# Editing a minibinder against an AraC effector-binding domain protein

The target was an AraC effector-binding domain-containing protein from Actinomycetota, possibly a single domain of the full protein.

Target sequence: MSEYLIETRRVQPRSLLCKVVICTEEERPRAVQEAIAEVAAYLEEYRVEPFGPAVAIYHSTIAGLMELEVGFPLEYVFPGRGRLRESELPSGAVAWTCHVGPHENLQEAYQAISLWALQTGHDLAGPPWDSYVSDPLQVRDVSRLVTEVYWPLR

The starting binder, a 68-residue minibinder: DDDDLEELLRELSRAAGWFNRMMNFIAEQSDDDDDDDDGEDDDLAERLFENFVRYVVRRLERFFRRNQ

The site on the target comprised helical residues Tyr42, Glu45 and Tyr46, loop residues Arg47 and Val48, a loop from Glu75 to Arg81, and Glu86 on a strand. All structures were modeled, so every effect on binding is a prediction rather than a measurement.

Each variant was built on and compared with the current lead, the best design up to that point.

## Variant 1: Leu44Ile

Leu44Ile produced a predicted gain and became the current lead. The starting binder had no reliable placement on the target, whereas Ile44, on binder helix 2, packed against the target's Tyr42, Tyr46, Phe78, Pro79 and Arg81. Isoleucine is the same size as leucine but branches closer to the backbone, so shape probably mattered on this largely aromatic surface.

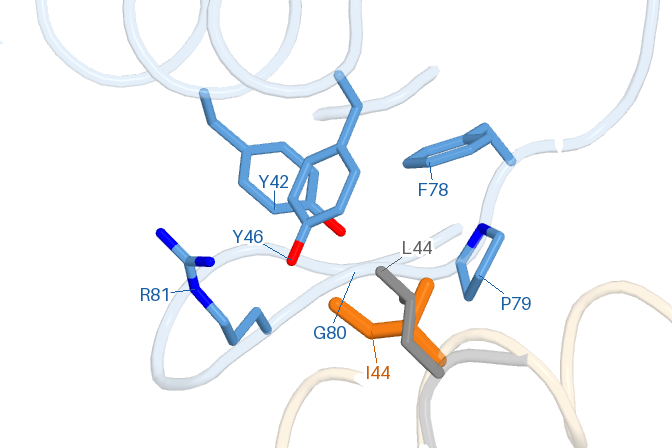
Leu44Ile, with the old side chain in gray, the new in orange, and target residues including Tyr42, Tyr46 and Phe78 in blue. These views use one predicted model apiece and draw its polar contacts as dashes; the text goes by what most predictions agree on, which may be fewer bonds.

## Variant 2: Leu48Tyr

Leu48Tyr caused a large predicted loss. Leu48, on helix 2, had rested against the target's Phe78 and Pro79; with tyrosine there, the binder could not be placed with confidence. A bulkier, rigid ring with a polar tip may not have fitted that space.

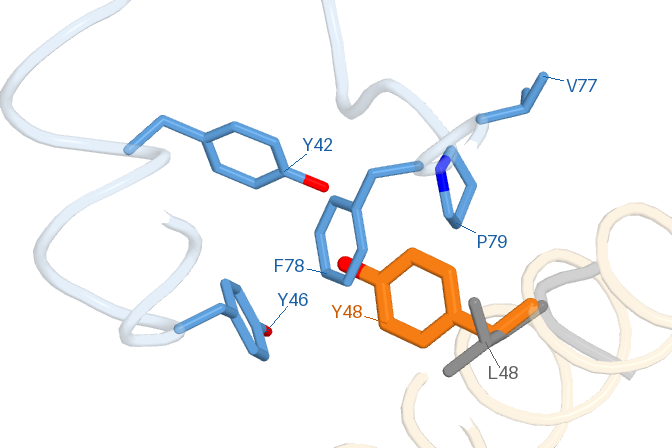
Leu48Tyr beside target residues including Phe78 and Pro79.

## Variant 3: Asn51Glu

With Asn51Glu, the predicted loss was large. Asn51, on helix 2, had touched the target's Val77 and hydrogen-bonded to its Glu86, but the variant had no dependable binding mode. Replacing a hydrogen-bond donor with a negative charge near Glu86 plausibly created repulsion.

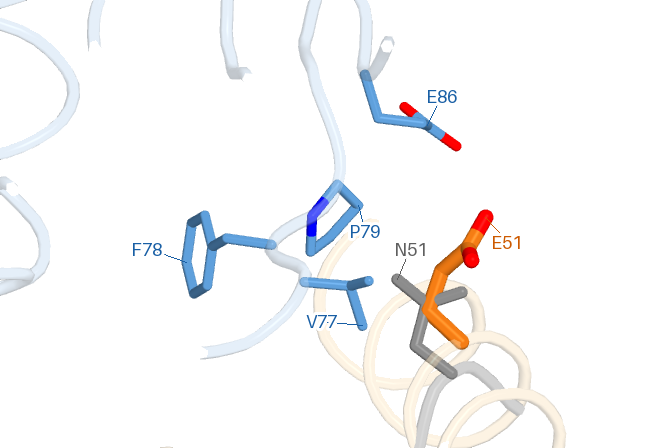
Asn51Glu with target residues Val77, Phe78, Pro79 and Glu86.

## Variant 4: Phe25Tyr/Gln29Leu/Arg59Gln

Phe25Tyr/Gln29Leu/Arg59Gln gave a predicted gain, and all three edits were carried forward. On helix 1, Tyr25 kept phenylalanine's packing against the target's Tyr46 and Arg47 and added a hydrogen bond to the backbone of target Glu45. Leu29 reached target Tyr46, where glutamine had made no lasting contact. Position 59, on helix 2, stayed off the interface, while binder Glu11 gained a hydrogen bond to target Tyr76. Fuller coverage around Tyr46 may have helped, but no edit was tested alone.

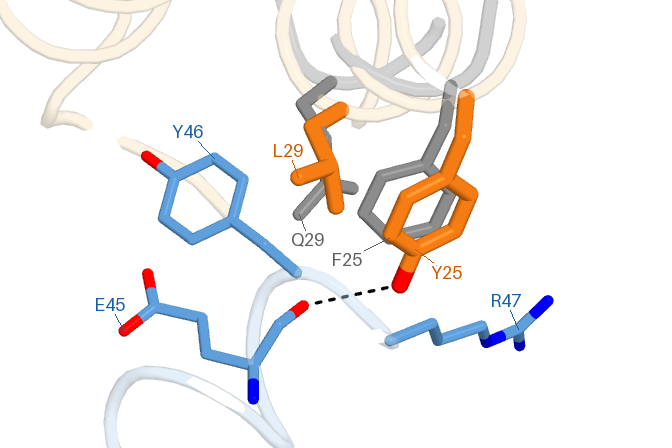
Phe25Tyr and Gln29Leu with target residues Glu45, Tyr46 and Arg47.

## Variant 5: Arg14Gln/Arg47Lys/Leu48Trp

Arg14Gln/Arg47Lys/Leu48Trp led to a large predicted loss, leaving no convincing complex. Binder Arg14 had only grazed target Tyr76, but binder Arg47 had lain against target Pro79 and formed a salt bridge with Glu86. Tryptophan at position 48 may have crowded the target's Phe78 and Pro79, as suspected for tyrosine, though the other edits could have contributed.

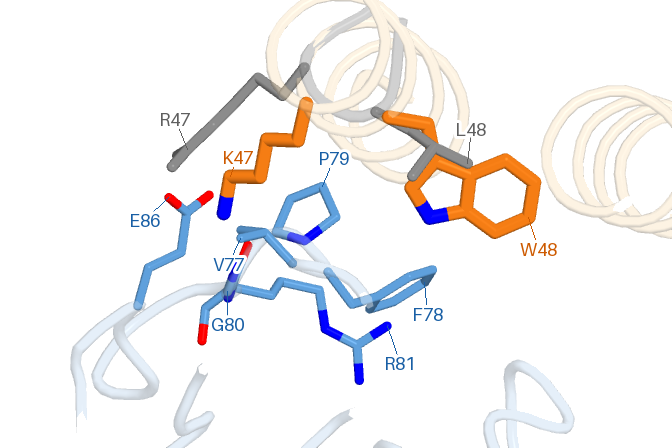
Arg47Lys and Leu48Trp near target residues including Phe78, Pro79 and Glu86.

## Variant 6: Trp18Phe

Trp18Phe brought a large predicted loss. Tryptophan on helix 1 had spanned the target's Tyr76 and Phe78, while phenylalanine reached only Tyr76. Aromatic character was apparently not enough without the breadth of the indole ring.

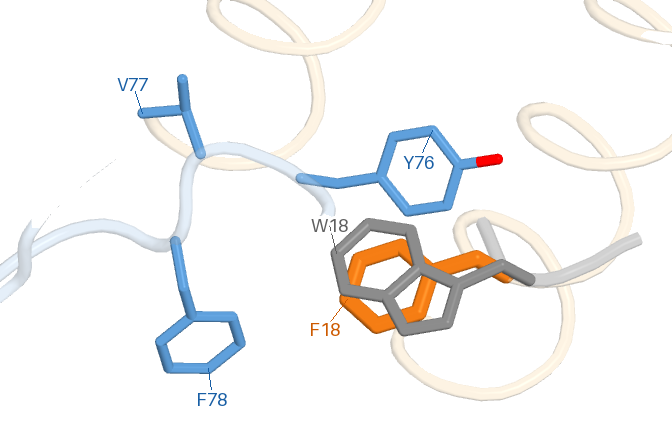
Trp18Phe with target residues Tyr76, Val77 and Phe78.

## Variant 7: Ile26Arg/Leu29Pro/Arg47Lys

The result of Ile26Arg/Leu29Pro/Arg47Lys was a large predicted loss. The binder's Ile26 and Leu29 had covered target Tyr46, and its Arg47 had engaged target Pro79 and Glu86; afterward its placement was uncertain. Arginine put a charge at a nonpolar contact and proline tends to disrupt helices, so several causes were plausible.

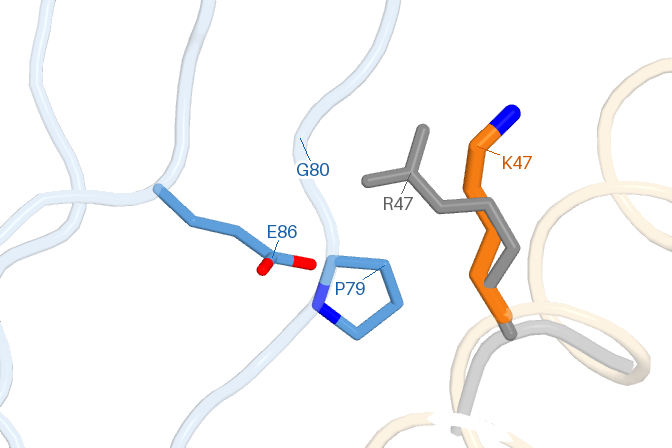
Arg47Lys with target residues Pro79, Gly80 and Glu86.

## Variant 8: Asp41His

Asp41His yielded a predicted gain and joined the current lead. Both side chains hydrogen-bonded from helix 2 to target Tyr46, and elsewhere binder Arg47 lost its salt bridge to target Glu86. The contacts therefore did not explain the gain, although a mostly neutral ring may suit an aromatic neighbor better than a carboxylate does.

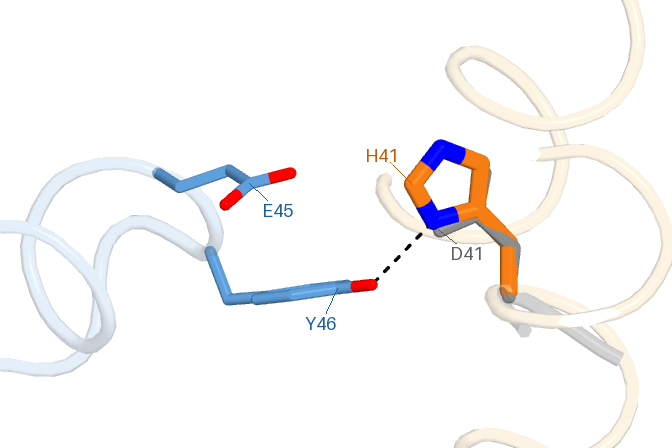
Asp41His with target residues Glu45 and Tyr46.

## Variant 9: Met22Leu/Asn24Ala

Met22Leu/Asn24Ala, both on helix 1, gave a predicted gain and were kept. Leu22 retained methionine's contacts with the target's Val48 and Phe78 but not Tyr46, and binder Tyr25 lost its hydrogen bond to target Glu45. Position 24 made no steady contact before or after. The benefit may have arisen within the binder, since alanine favors a helix more than asparagine does, but the edits were not separated.

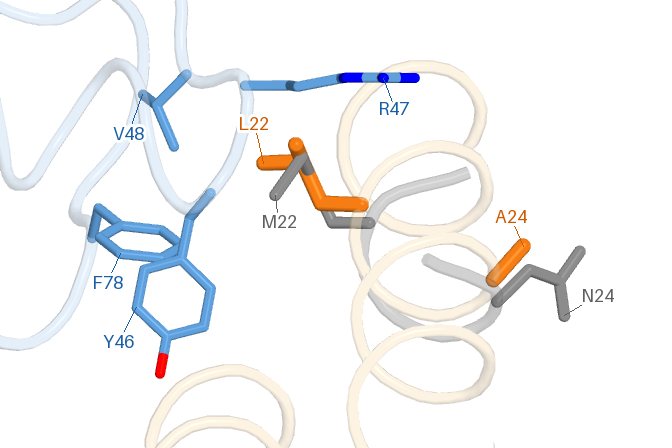
Met22Leu and Asn24Ala with target residues Tyr46, Arg47, Val48 and Phe78.

## Variant 10: Tyr55Trp

Tyr55Trp resulted in a predicted loss. Either ring packed from helix 2 against target Tyr76, so the contacts offered no clear reason.

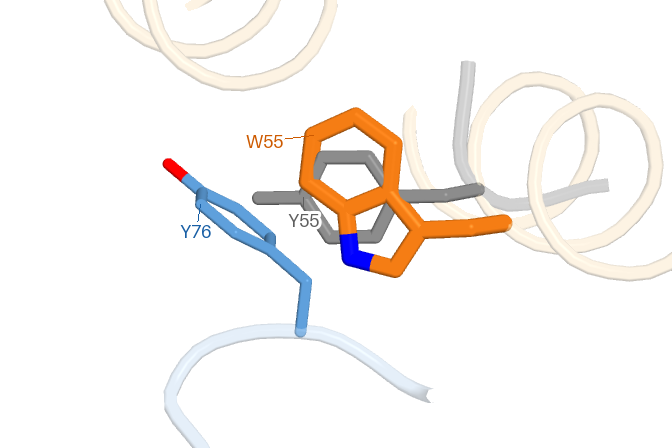
Tyr55Trp beside target Tyr76.

## Variant 11: Ile44Val/Leu48Tyr/Asn51Val

A large predicted loss followed Ile44Val/Leu48Tyr/Asn51Val. The original helix 2 residues had together contacted the target's Tyr42, Tyr46, Val77, Phe78, Pro79 and Glu86; the variant found no reliable position. Leu48Tyr alone had done similar damage to an earlier lead, so little could be inferred about either valine.

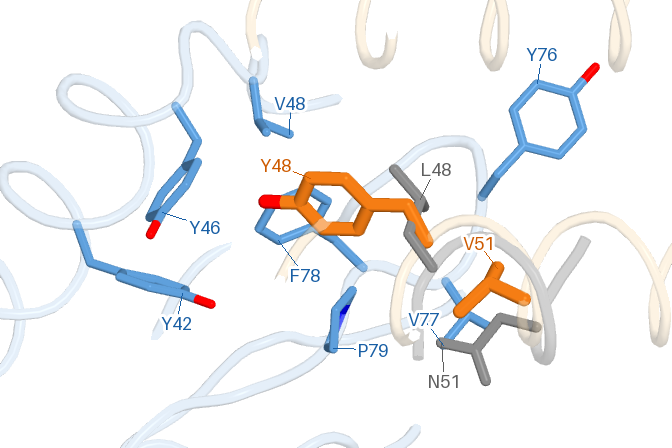
Leu48Tyr and Asn51Val among target residues including Val77, Phe78 and Pro79.

## Variant 12: Leu48Tyr

Tried alone on the updated lead, Leu48Tyr again caused a large predicted loss. Leucine's packing against target Phe78 and Pro79 gave way to an uncertain complex. The intervening edits had apparently made no room for tyrosine.

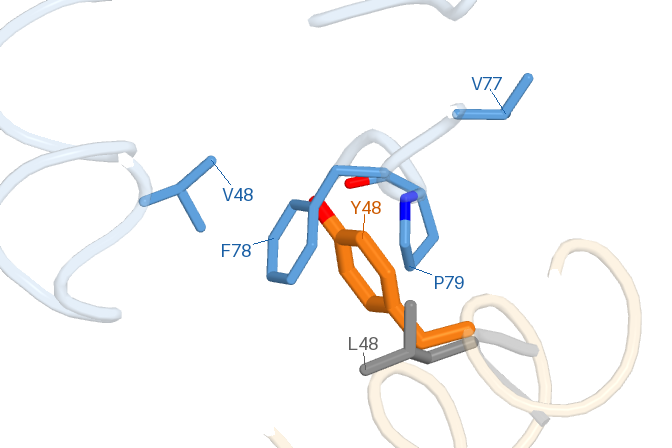
Leu48Tyr with target residues Val48, Val77, Phe78 and Pro79.

## Variant 13: Ala15Ser/Ile26Leu/Glu40Ala

For Ala15Ser/Ile26Leu/Glu40Ala, the predicted loss was large. Binder positions 15 and 26 still touched target Tyr76 and Tyr46, respectively, and Tyr25 regained its hydrogen bond to target Glu45. On helix 2, however, Ala40 gave up glutamate's packing and salt bridge with target Arg81. That was the most visible cost, though serine's polarity or leucine's shape could also have mattered.

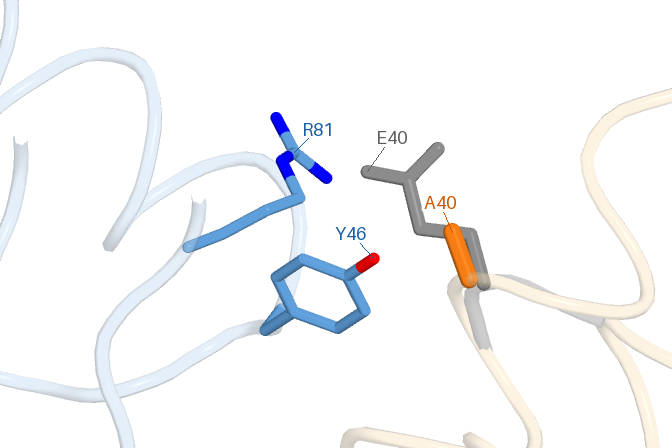
Glu40Ala with target residues Tyr46 and Arg81.

## Variant 14: Glu40Asp/Asn51Val/Tyr55Trp

Glu40Asp/Asn51Val/Tyr55Trp left predicted binding about unchanged and was not adopted. The shorter Asp40 lost target Arg81 and merely brushed Tyr46. Val51 exchanged the hydrogen bond to target Glu86 for broader packing, on Val77, Phe78, Pro79 and Glu86. Trp55 kept its packing on target Tyr76, bonded to that residue's backbone and reached Val77.

Elsewhere, the binder's Tyr25, Ile44 and Arg54 gained interactions with the target's Glu45, Arg81 and Glu86, respectively, while its Glu11, Arg14 and Trp18 lost theirs with Tyr76, Glu75 and Phe78. These changes may have offset one another, which suggests that the cost of an edit such as Tyr55Trp can depend on its partners.

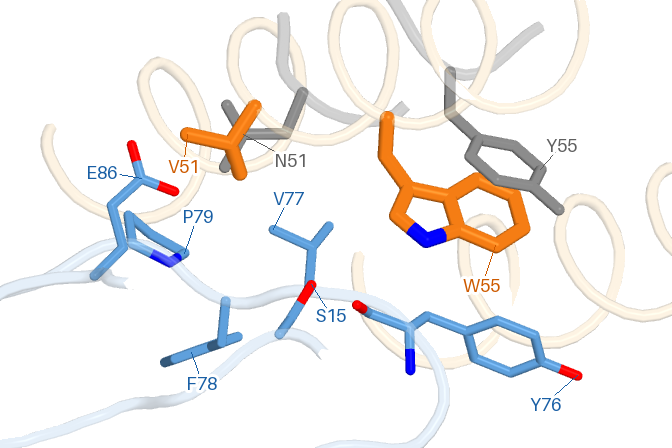
Asn51Val and Tyr55Trp near target residues including Tyr76, Val77 and Glu86.

## Variant 15: Arg14His/Tyr25Phe/Leu29Ile

Arg14His/Tyr25Phe/Leu29Ile made little predicted difference, and the current lead stood. His14 replaced arginine's salt bridge to target Glu75 with a hydrogen bond and packed against Glu75 and Tyr76. Phe25 and Ile29 preserved the packing around target Tyr46, suggesting that the hydroxyl at position 25 was dispensable.

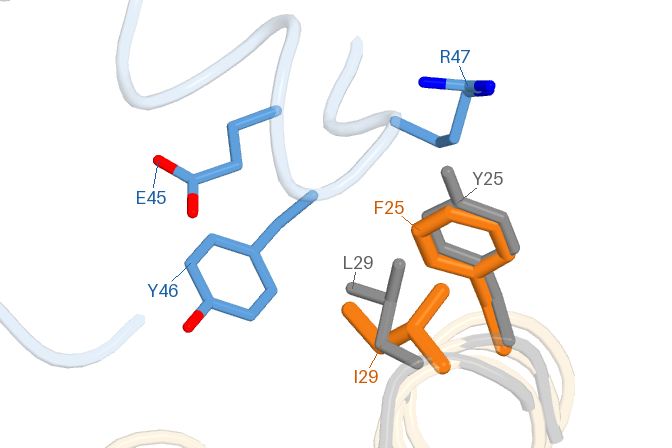
Tyr25Phe and Leu29Ile with target residues Glu45, Tyr46 and Arg47.

## Variant 16: Leu22Asn

Leu22Asn was predicted to be roughly neutral and was not kept. Asparagine held on to target Phe78 but lost Val48. Meanwhile, binder Trp18 gained contact with target Glu75 and Val77, and binder Phe19 with target Tyr76, perhaps compensating for the more polar side chain.

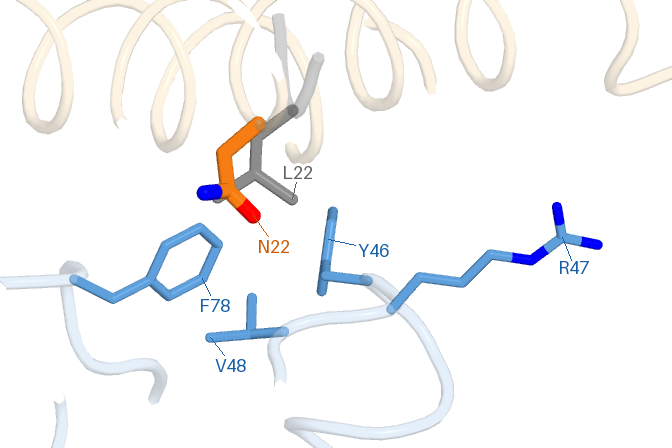
Leu22Asn with target residues Tyr46, Arg47, Val48 and Phe78.

## Variant 17: Ala15Val/Glu40Lys/Arg47Lys

Ala15Val/Glu40Lys/Arg47Lys produced a predicted loss. Val15 still met target Tyr76, but Lys40 lost the salt bridge to target Arg81 and only skimmed it and Tyr46. Lys47 kept arginine's contact with target Pro79 without its hydrogen bond to the Gly80 backbone, while binder Ile44 gained packing on Arg81. A positive charge facing Arg81 was a plausible cause, though not an isolated one.

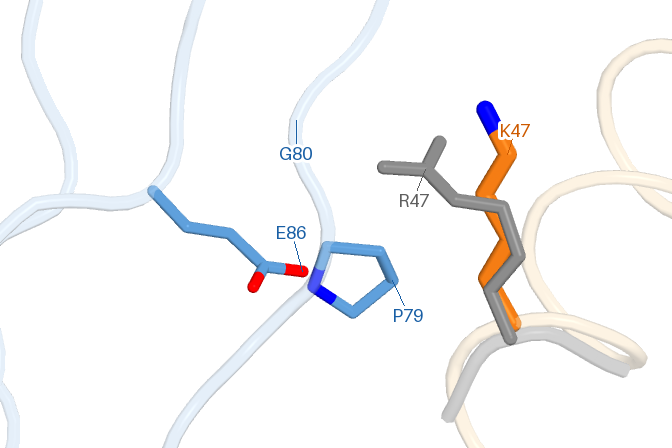
Arg47Lys with target residues Pro79, Gly80 and Glu86.

## The final design

Variant 9 was the best overall, carrying Met22Leu/Asn24Ala/Phe25Tyr/Gln29Leu/Asp41His/Leu44Ile/Arg59Gln. It showed a large predicted gain over the start and a confidently modeled interface.

Final sequence: DDDDLEELLRELSRAAGWFNRLMAYIAELSDDDDDDDDGEHDDIAERLFENFVRYVVRQLERFFRRNQ

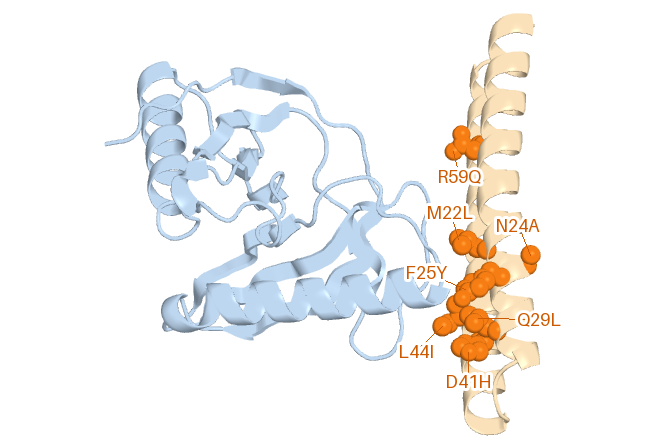
The final complex, with the target in pale blue, the binder in pale orange and side chains that differ from the start as orange spheres.

## What this target wants from a binder

The predictions favored two helices covering the target's Tyr46, Tyr76, Phe78 and Pro79 with well-fitted, largely nonpolar side chains. Single edits gave the clearest support for binder Ile44, Leu48 and Trp18 around Phe78, His41 beside Tyr46, and Tyr55 against Tyr76. An aromatic ring at binder position 25 and aliphatic side chains at 26 and 29 completed the cover of Tyr46, while position 22 accepted leucine or asparagine.

Around this core, the favored design paired binder Glu11 with target Tyr76, Arg14 with Glu75, Glu40 with Arg81, Arg47 with the Gly80 backbone, and Asn51 with Glu86. Several of these polar contacts appeared exchangeable when others formed.

The predictions argued against tyrosine at binder position 48, a smaller ring at 18, a negative charge at 51, and tryptophan alone at 55. With less certainty, because the edits came in groups, they also disfavored tryptophan at 48, arginine at 26, proline at 29, lysine at 47, and alanine or lysine at 40.